# Tuning a minibinder against a STAS-like domain

The starting design is a helical minibinder of 92 residues, and its target is a STAS-like domain-containing protein from Alphaproteobacteria. Every structure and binding effect here is computed, not measured.

Target sequence: MVITVLDHVPHCYTPQDGTVILALLRPAFARGQRITLSFSGVSDVPSSFINASLVPFVQAYGADWVKAHLVLTGVTRQVADMVRRCFANAERILEAA

Starting binder: MSEVEKFKKRLEKIIKMFEEGDADKDDLFGFQASQMYLVIYQLEKKGKPSEKAQKVYEDFLKNYSKYQDIEDKEEFVKAFKEIKEEFLKAVS

Here is the predicted structure of the unmutated complex.
């Protein structure tokens, strides 16, 4: 299953934009589906977008599960780095709790 | 540990990271949004009322630009602690 980010939001500027993507992913991940999320056309994202869209799944399922069920495509270096940063921060906080 | 206690501990950690320079304002905002979402999701899964918590979460998201405009670190942290307490009241 492929979800193209810009088919569902006009841009990735805010955590509100991120909640739209969260709502699309949630039922698919609840069924154990593997999703390709395409960032084609997206130059960069703020961490609040990634945190609002993807980090709840890292906490619900663990980072290893998310990496197995979520494939990112069409990412710029900035987008890829931001995802890695947000996942690393989430893992660090989960270890502390 | 209850979902509420996990919420509190996780927010204490990200706030500490922010104060130490390991996280920025955008990290803190997005992470808090993610934590509010998770608590609401758990309430709904258990069939518990979530409407007050949902309103706090939606208002928090709406105020994103206002939080970005807070330049003073102590003022920013104070605002986040205040909304945290408002959310906790809404879920209790």
């Amino acid at each position: 299953m492929v979800i193209t980010v810009l088919d569902h939001v006009p841009h990735c500027y805010t955590p509100q934009d991120g909640t739209v993507i969260l709502a699309l992913l949630r039922p698919a991940f609840a069924r154990g589906q593997r999703i390709t999320l395409s960032f084609s056309g997206v130059s960069d994202v703020p961490s609040s977008f990634i945190n609002a869209s993807l980090v709840p799944f890292v906490q619900a399922y663990g980072a290893d599960w998310v990496k197995a069920h979520l494939v990112l495509t069409g990412v710029t270096r900035q987008v890829a780095d931001m995802v890695r940063r947000c996942f690393a921060n989430a893992e660090r906080i989960l270890e502390a709790a | 540990m209850s979902e509420v206690e996990k919420f509190k501990k996780r927010l204490e950690k990200i706030i500490k990271m922010f104060e130490e320079g390991d996280a920025d304002k955008d990290d803190l905002f997005g992470f808090q949004a993610s934590q509010m979402y998770l608590v609401i999701y758990q309430l709904e899964k258990k069939g518990k009322p979530s409407e007050k918590a949902q309103k706090v979460y939606e208002d928090f998201l709406k105020n994103y630009s206002k939080y970005q405009d807070i330049e003073d670190k102590e003022e920013f942290v104070k605002a986040f602690k205040e909304i945290k307490e408002e959310f906790l009241k809404a879920v209790s």

The binder's helix 1 lies against target R92 and I93. Helix 2 runs from target S47 and S48 across V55 and P56 to R26, and helix 3 covers the area around target P15. Each variant is compared with the reference, the best design so far. Residues belong to the binder unless marked as the target's.

## K16R and Q35N

What do a different basic group and a shorter amide do?

Prediction: The pair is predicted to stabilize the complex and becomes the reference. Position 16 has no lasting target contact either way. N35 loses the hydrogen bond Q35 made to target Q59, but S34 gains one, and R10 reaches target L94. Neither swap can be credited alone.

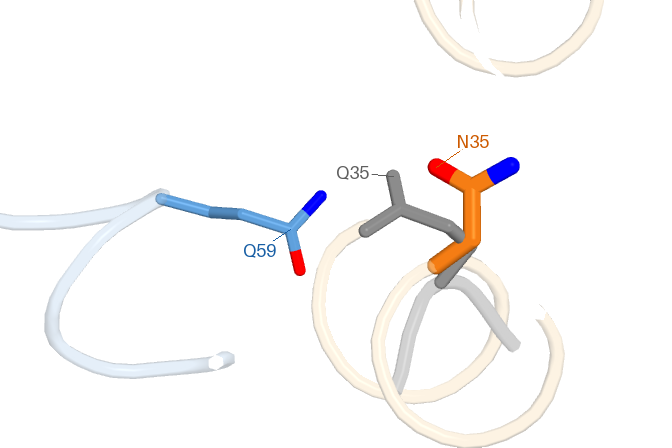
Q35N beside target Q59, with the old side chain gray, the new one orange and target residues blue. In every panel, a dashed line is a polar contact in that particular model; the discussion ignores those that don't recur across predictions.

## M17D and K62Q

How do a new acid in helix 1 and a neutral amide in helix 3 fare?

Prediction: They are predicted to destabilize the complex. M17 rests against target N89, R92 and I93, while the short, charged D17 keeps none of these contacts. The salt bridge from D22 to target R92 also goes. Position 62 grazes target Q16 either way, so methionine's loss is the likelier cause.

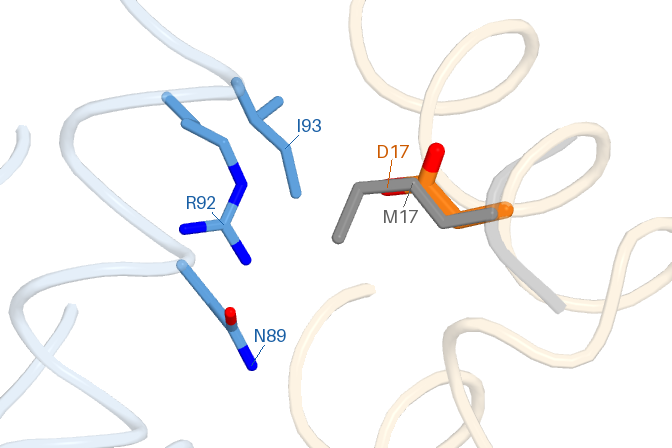
M17D with target N89, R92 and I93.

## F29Y and Y41D

What happens when two aromatics in helix 2 change?

Prediction: Strong destabilization is predicted. Y29 still meets target P15, and D41 trades the ring's packing against target R26 for a salt bridge. An exposed charge pair may be a poor substitute for that packing, or the added hydroxyl at 29 may fit badly.

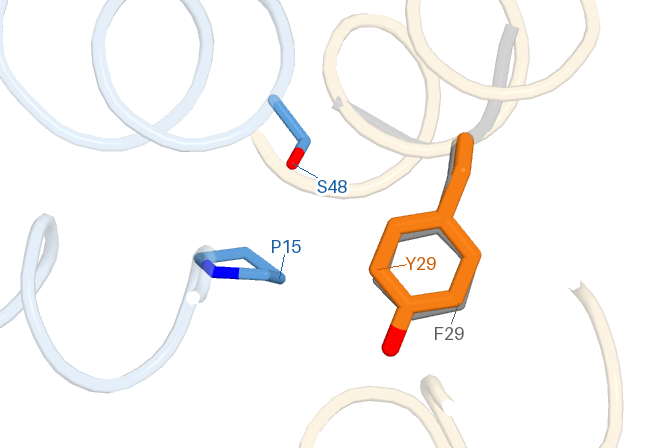
F29Y with target P15 and S48.

## M1D, R10Q, S34N and K62F

What follows from swaps at the N-terminus and in three helices?

Prediction: The set is predicted to destabilize the complex severely, and no reliable binding arrangement emerges. In the reference, R10 touches target I93 and L94, while S34 sits against target V55 and P56. Asparagine might crowd that spot, but the cause is unresolved.

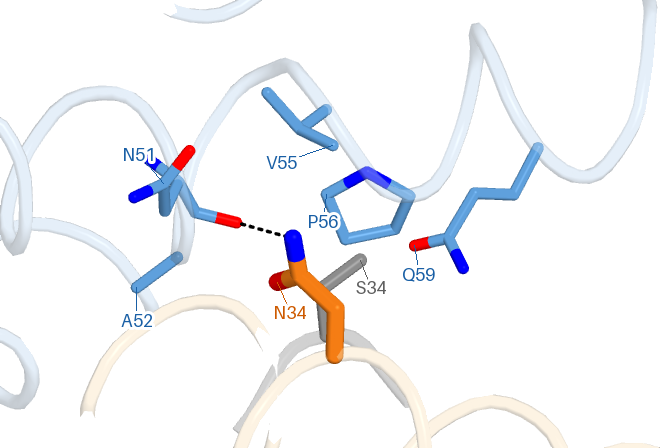
S34N with target N51, A52, V55, P56 and Q59.

## D22S and D27S

How does serine serve in place of two aspartates?

Prediction: The complex is predicted to be much less stable. S27 keeps the hydrogen bonds to target S47, but the salt bridges from D22 to target R92 and from D27 to target R85 vanish. D24 also lets go of target R85. This basic patch appears to want acidic partners.

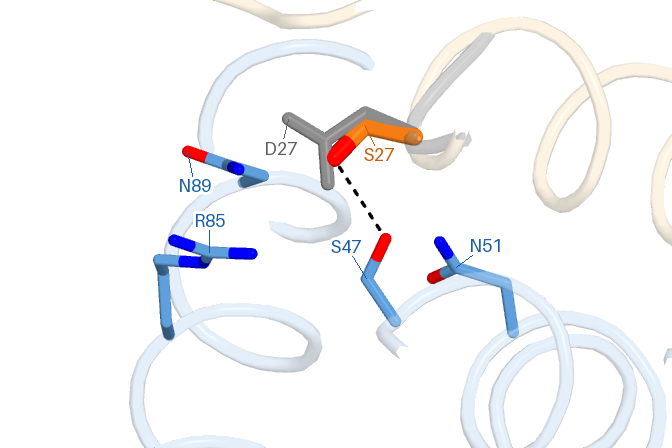
D27S with target S47, N51, R85 and N89.

## R10F and S34G

What comes of adding a ring and removing a side chain?

Prediction: Together they are predicted to destabilize the complex greatly. F10 spreads over target Q59, I93, L94 and A97. G34, however, gives up serine's packing and its bond to target Q59, and D26 loses hydrogen bonds to target S47 and S48. Glycine, which tends to loosen helices, may be unsettling helix 2.

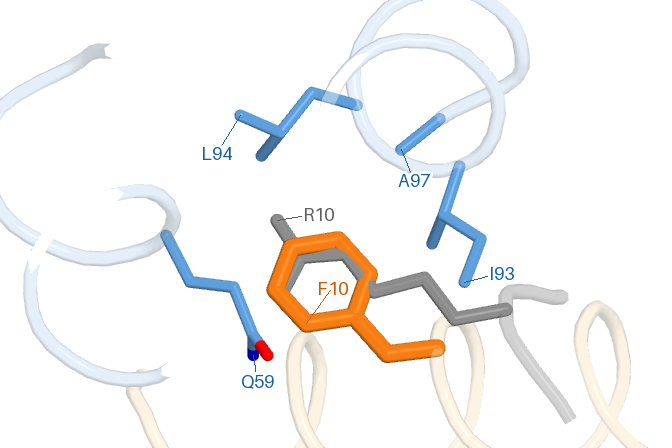
R10F with target Q59, I93, L94 and A97.

## K13M, D26R, F31I and L61V

What do a charge reversal and three hydrophobic swaps do?

Prediction: A large loss of stability is predicted. M13 removes a like-charge encounter with target R92, but R26 loses the hydrogen bonds D26 made to target S47 and S48. I31 no longer reaches target V55, nor V61 target T19. Any of these losses could contribute.

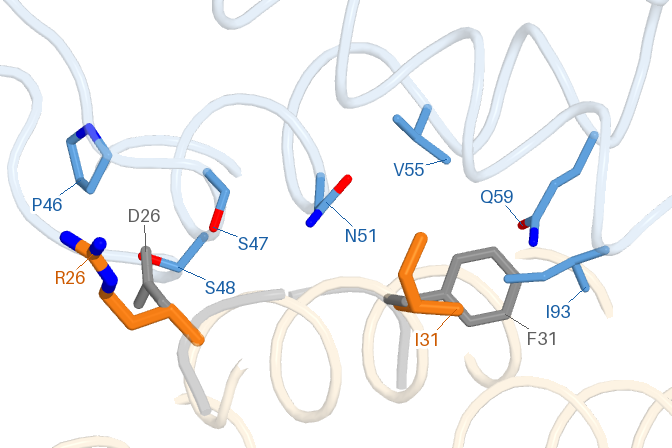
F31I and D26R with target P46, S47, S48, N51, V55, Q59 and I93.

## K9E and L11M

How do two swaps early in helix 1 play out?

Prediction: This variant is predicted to destabilize the complex. Neither original residue holds a target contact. E9 only brushes target A96 and A97, M11 stays out of the interface, and R10 slips off target L94. These small shifts offer no clear explanation.

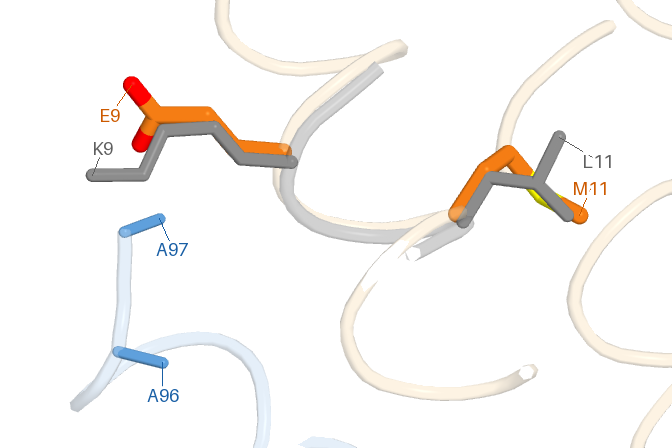
K9E and L11M with target A96 and A97.

## Y37S and L38T

What if two bulky helix 2 residues become small and polar?

Prediction: The swaps are predicted to stabilize the complex, and both carry forward. S37 gives up tyrosine's contacts with target L22 and P56 and bonds to target R26 through its own backbone. Where L38 leaned on target Q59 and A60, T38 hydrogen-bonds to target Q59, as N35 now does too. Smaller side chains may let the helix settle closer.

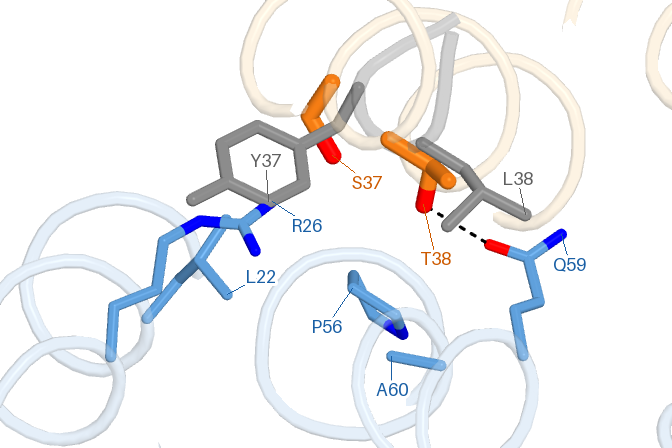
Y37S and L38T with target L22, R26, P56, Q59 and A60.

## R10F, D24T, F31L and F80I

How does the phenylalanine at 10 fare in different company?

Prediction: This combination is predicted to stabilize the complex and becomes the reference. F10 covers target Q59, I93 and L94 as arginine did, with a ring that plausibly suits the hydrophobic pair better. L31 keeps target V55 and exchanges target A90 and I93 for N51. T24 drops a salt bridge to target R85, and position 80 remains outside the interface. The backbones of D27 and N35 gain bonds to target N51 and Q59, respectively.

The credit cannot be divided, but F10's presence here points toward S34G as the earlier problem.

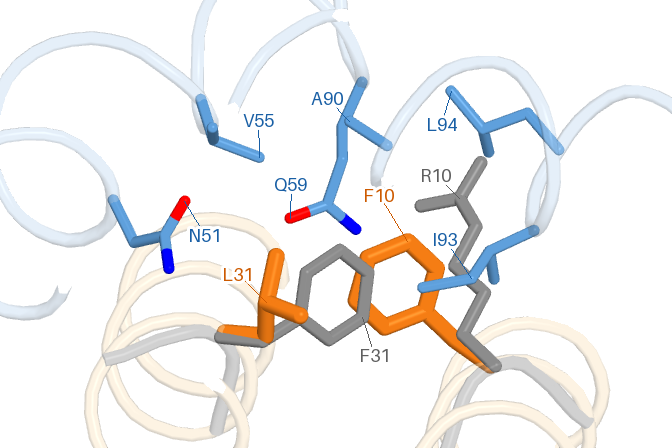
F31L and R10F with target N51, V55, Q59, A90, I93 and L94.

## I14A and E58Q

What is the effect of trimming one residue and neutralizing another?

Prediction: Predicted stability is essentially unchanged, so the reference stays. Position 14 only skims target I93 either way, and 58 has no lasting contact. L31 shifts from target V55 to I93 and T38 loses its bond to target Q59, apparently without net cost.

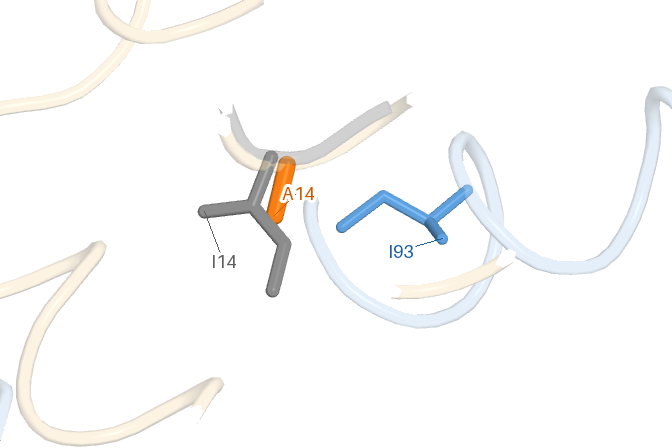
I14A beside target I93.

## E20V, Y41F, K62P and Y64N

What happens when both interface tyrosines change, along with two peripheral residues?

Prediction: The complex is predicted to be heavily destabilized. V20 loses a faint contact with target R92, while F41 still meets target R26. Y64 lay across target T14, P15 and S48 and hydrogen-bonded to the serine, whereas N64 retains only target P15. Proline at 62 may also distort helix 3.

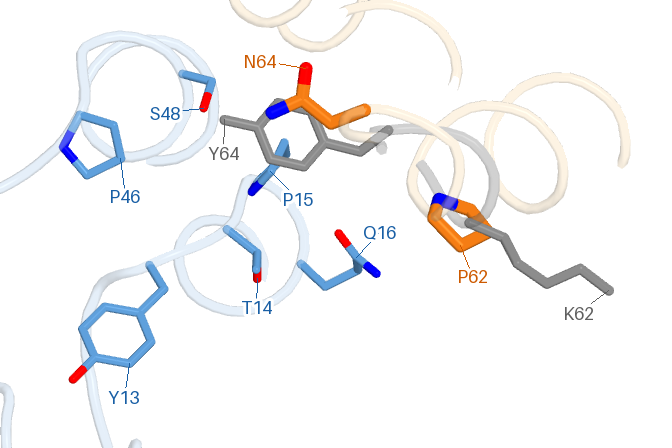
Y64N and K62P with target Y13, T14, P15, Q16, P46 and S48.

## E58Q and K81N

What do amides do in place of two charges?

Prediction: No appreciable change in stability is predicted, and neither swap is kept. Q58 comes just within reach of target Q16, and position 81 in helix 4 engages no target residue. Both charges seem dispensable.

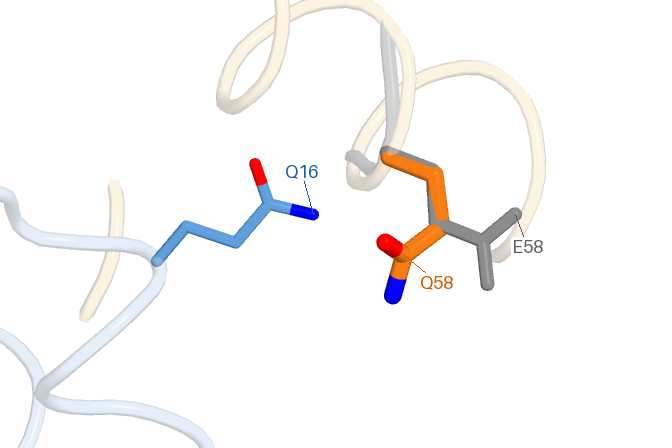
E58Q beside target Q16.

## E20T and A33R

How do a threonine in helix 1 and an arginine in helix 2 fare?

Prediction: They are predicted to destabilize the complex sharply, leaving its arrangement uncertain. In the reference, E20 lightly touches target R92, and A33 sits near target A52. Arginine may be too large for that space, though neither swap is tested alone.

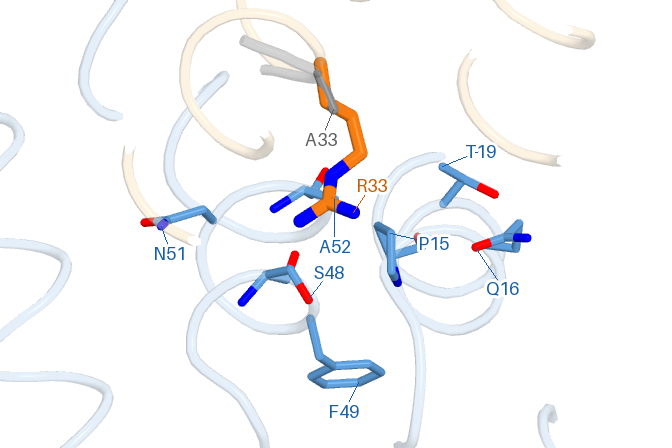
A33R, overlaid on the reference's pose, with target P15, Q16, T19, S48, F49, N51 and A52.

## L31V and L61A

What comes of shortening two leucines?

Prediction: Marked destabilization is predicted. V31 keeps target N51 but loses V55. A61 keeps target Q16 but loses P15, T19 and its backbone bond to Q16. S34 also shifts away from target V55 and Q59. The shorter side chains probably leave the interface underfilled.

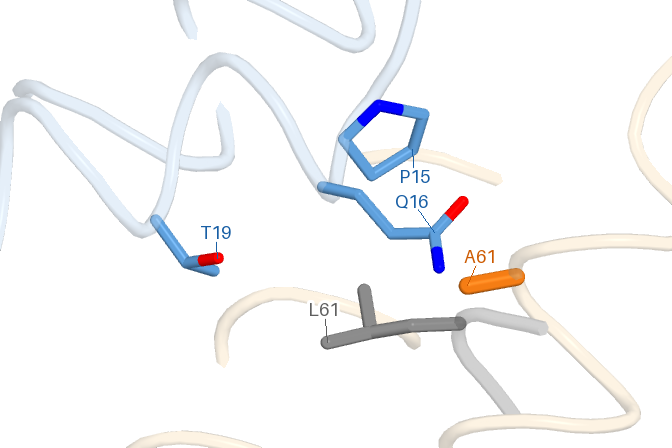
L61A with target P15, Q16 and T19.

## D26T and N35S

Can hydroxyls stand in for an acid and an amide?

Prediction: The pair is predicted to destabilize the complex. T26 touches target S47 and S48 without aspartate's hydrogen bonds, suggesting that the carboxylate matters. S35 keeps a side-chain bond to target Q59, but the backbone bond goes, as does the bond from T38.

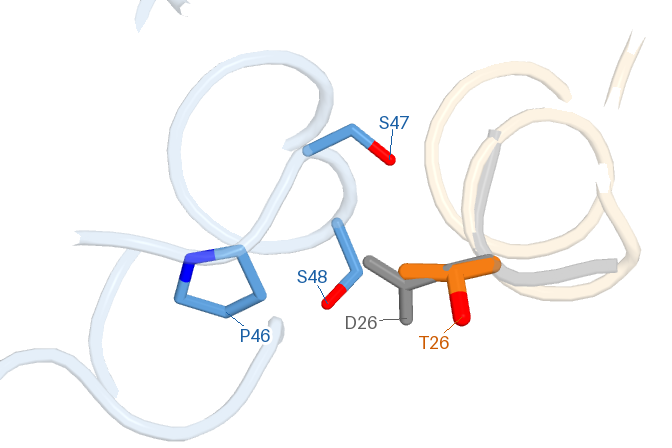
D26T with target P46, S47 and S48.

## D22E and S65P

What do a longer acid and a proline in helix 3 do?

Prediction: Stability is predicted to stay about level, and the reference is retained. E22 preserves the salt bridge to target R92, so either acid seems to serve. Position 65 has no lasting target contact before or after.

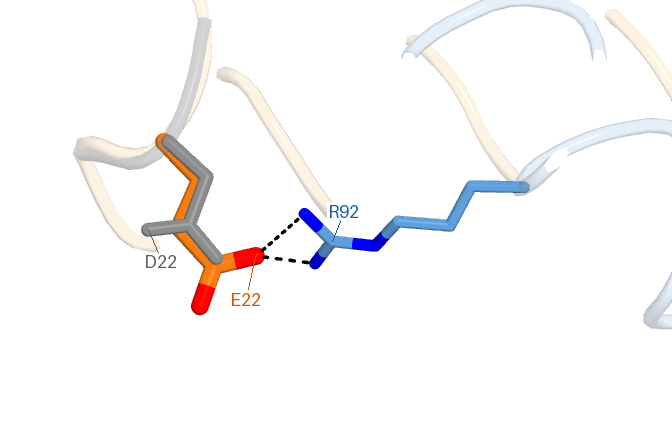
D22E beside target R92.

## The resulting design

The best design carries R10F, K16R, D24T, F31L, Q35N, Y37S, L38T and F80I. It is predicted to form a far more stable complex than the start, with a confidently modelled interface.

Final binder: MSEVEKFKKFLEKIIRMFEEGDATKDDLFGLQASNMSTVIYQLEKKGKPSEKAQKVYEDFLKNYSKYQDIEDKEEFVKAIKEIKEEFLKAVS

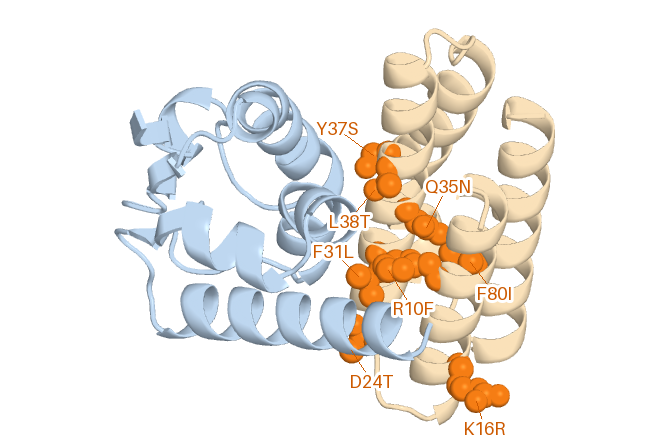
The final complex, with the target pale blue, the binder pale orange and changed side chains as orange spheres.

## What this target wants

Because the swaps come in groups, preferences at single positions are inferences. The predictions favor hydrophobic cover in three places: F10 and M17 around target I93, L31 against target V55, and F29, L61 and Y64 around target P15.

They also favor acids at 22 and 27, facing target R92 and R85, and aspartate at 26, accepting hydrogen bonds from target S47 and S48. Along helix 2, small residues do well: alanine at 33, and polar S34, N35, S37 and T38 toward target Q59 and R26. Y41 rests its ring against that arginine.

The predictions argue against bulk at 33, glycine or asparagine at 34, aspartate at 17 or 41, losing the acids at 22, 26 and 27, and side chains shorter than those now at 31, 61 and 64.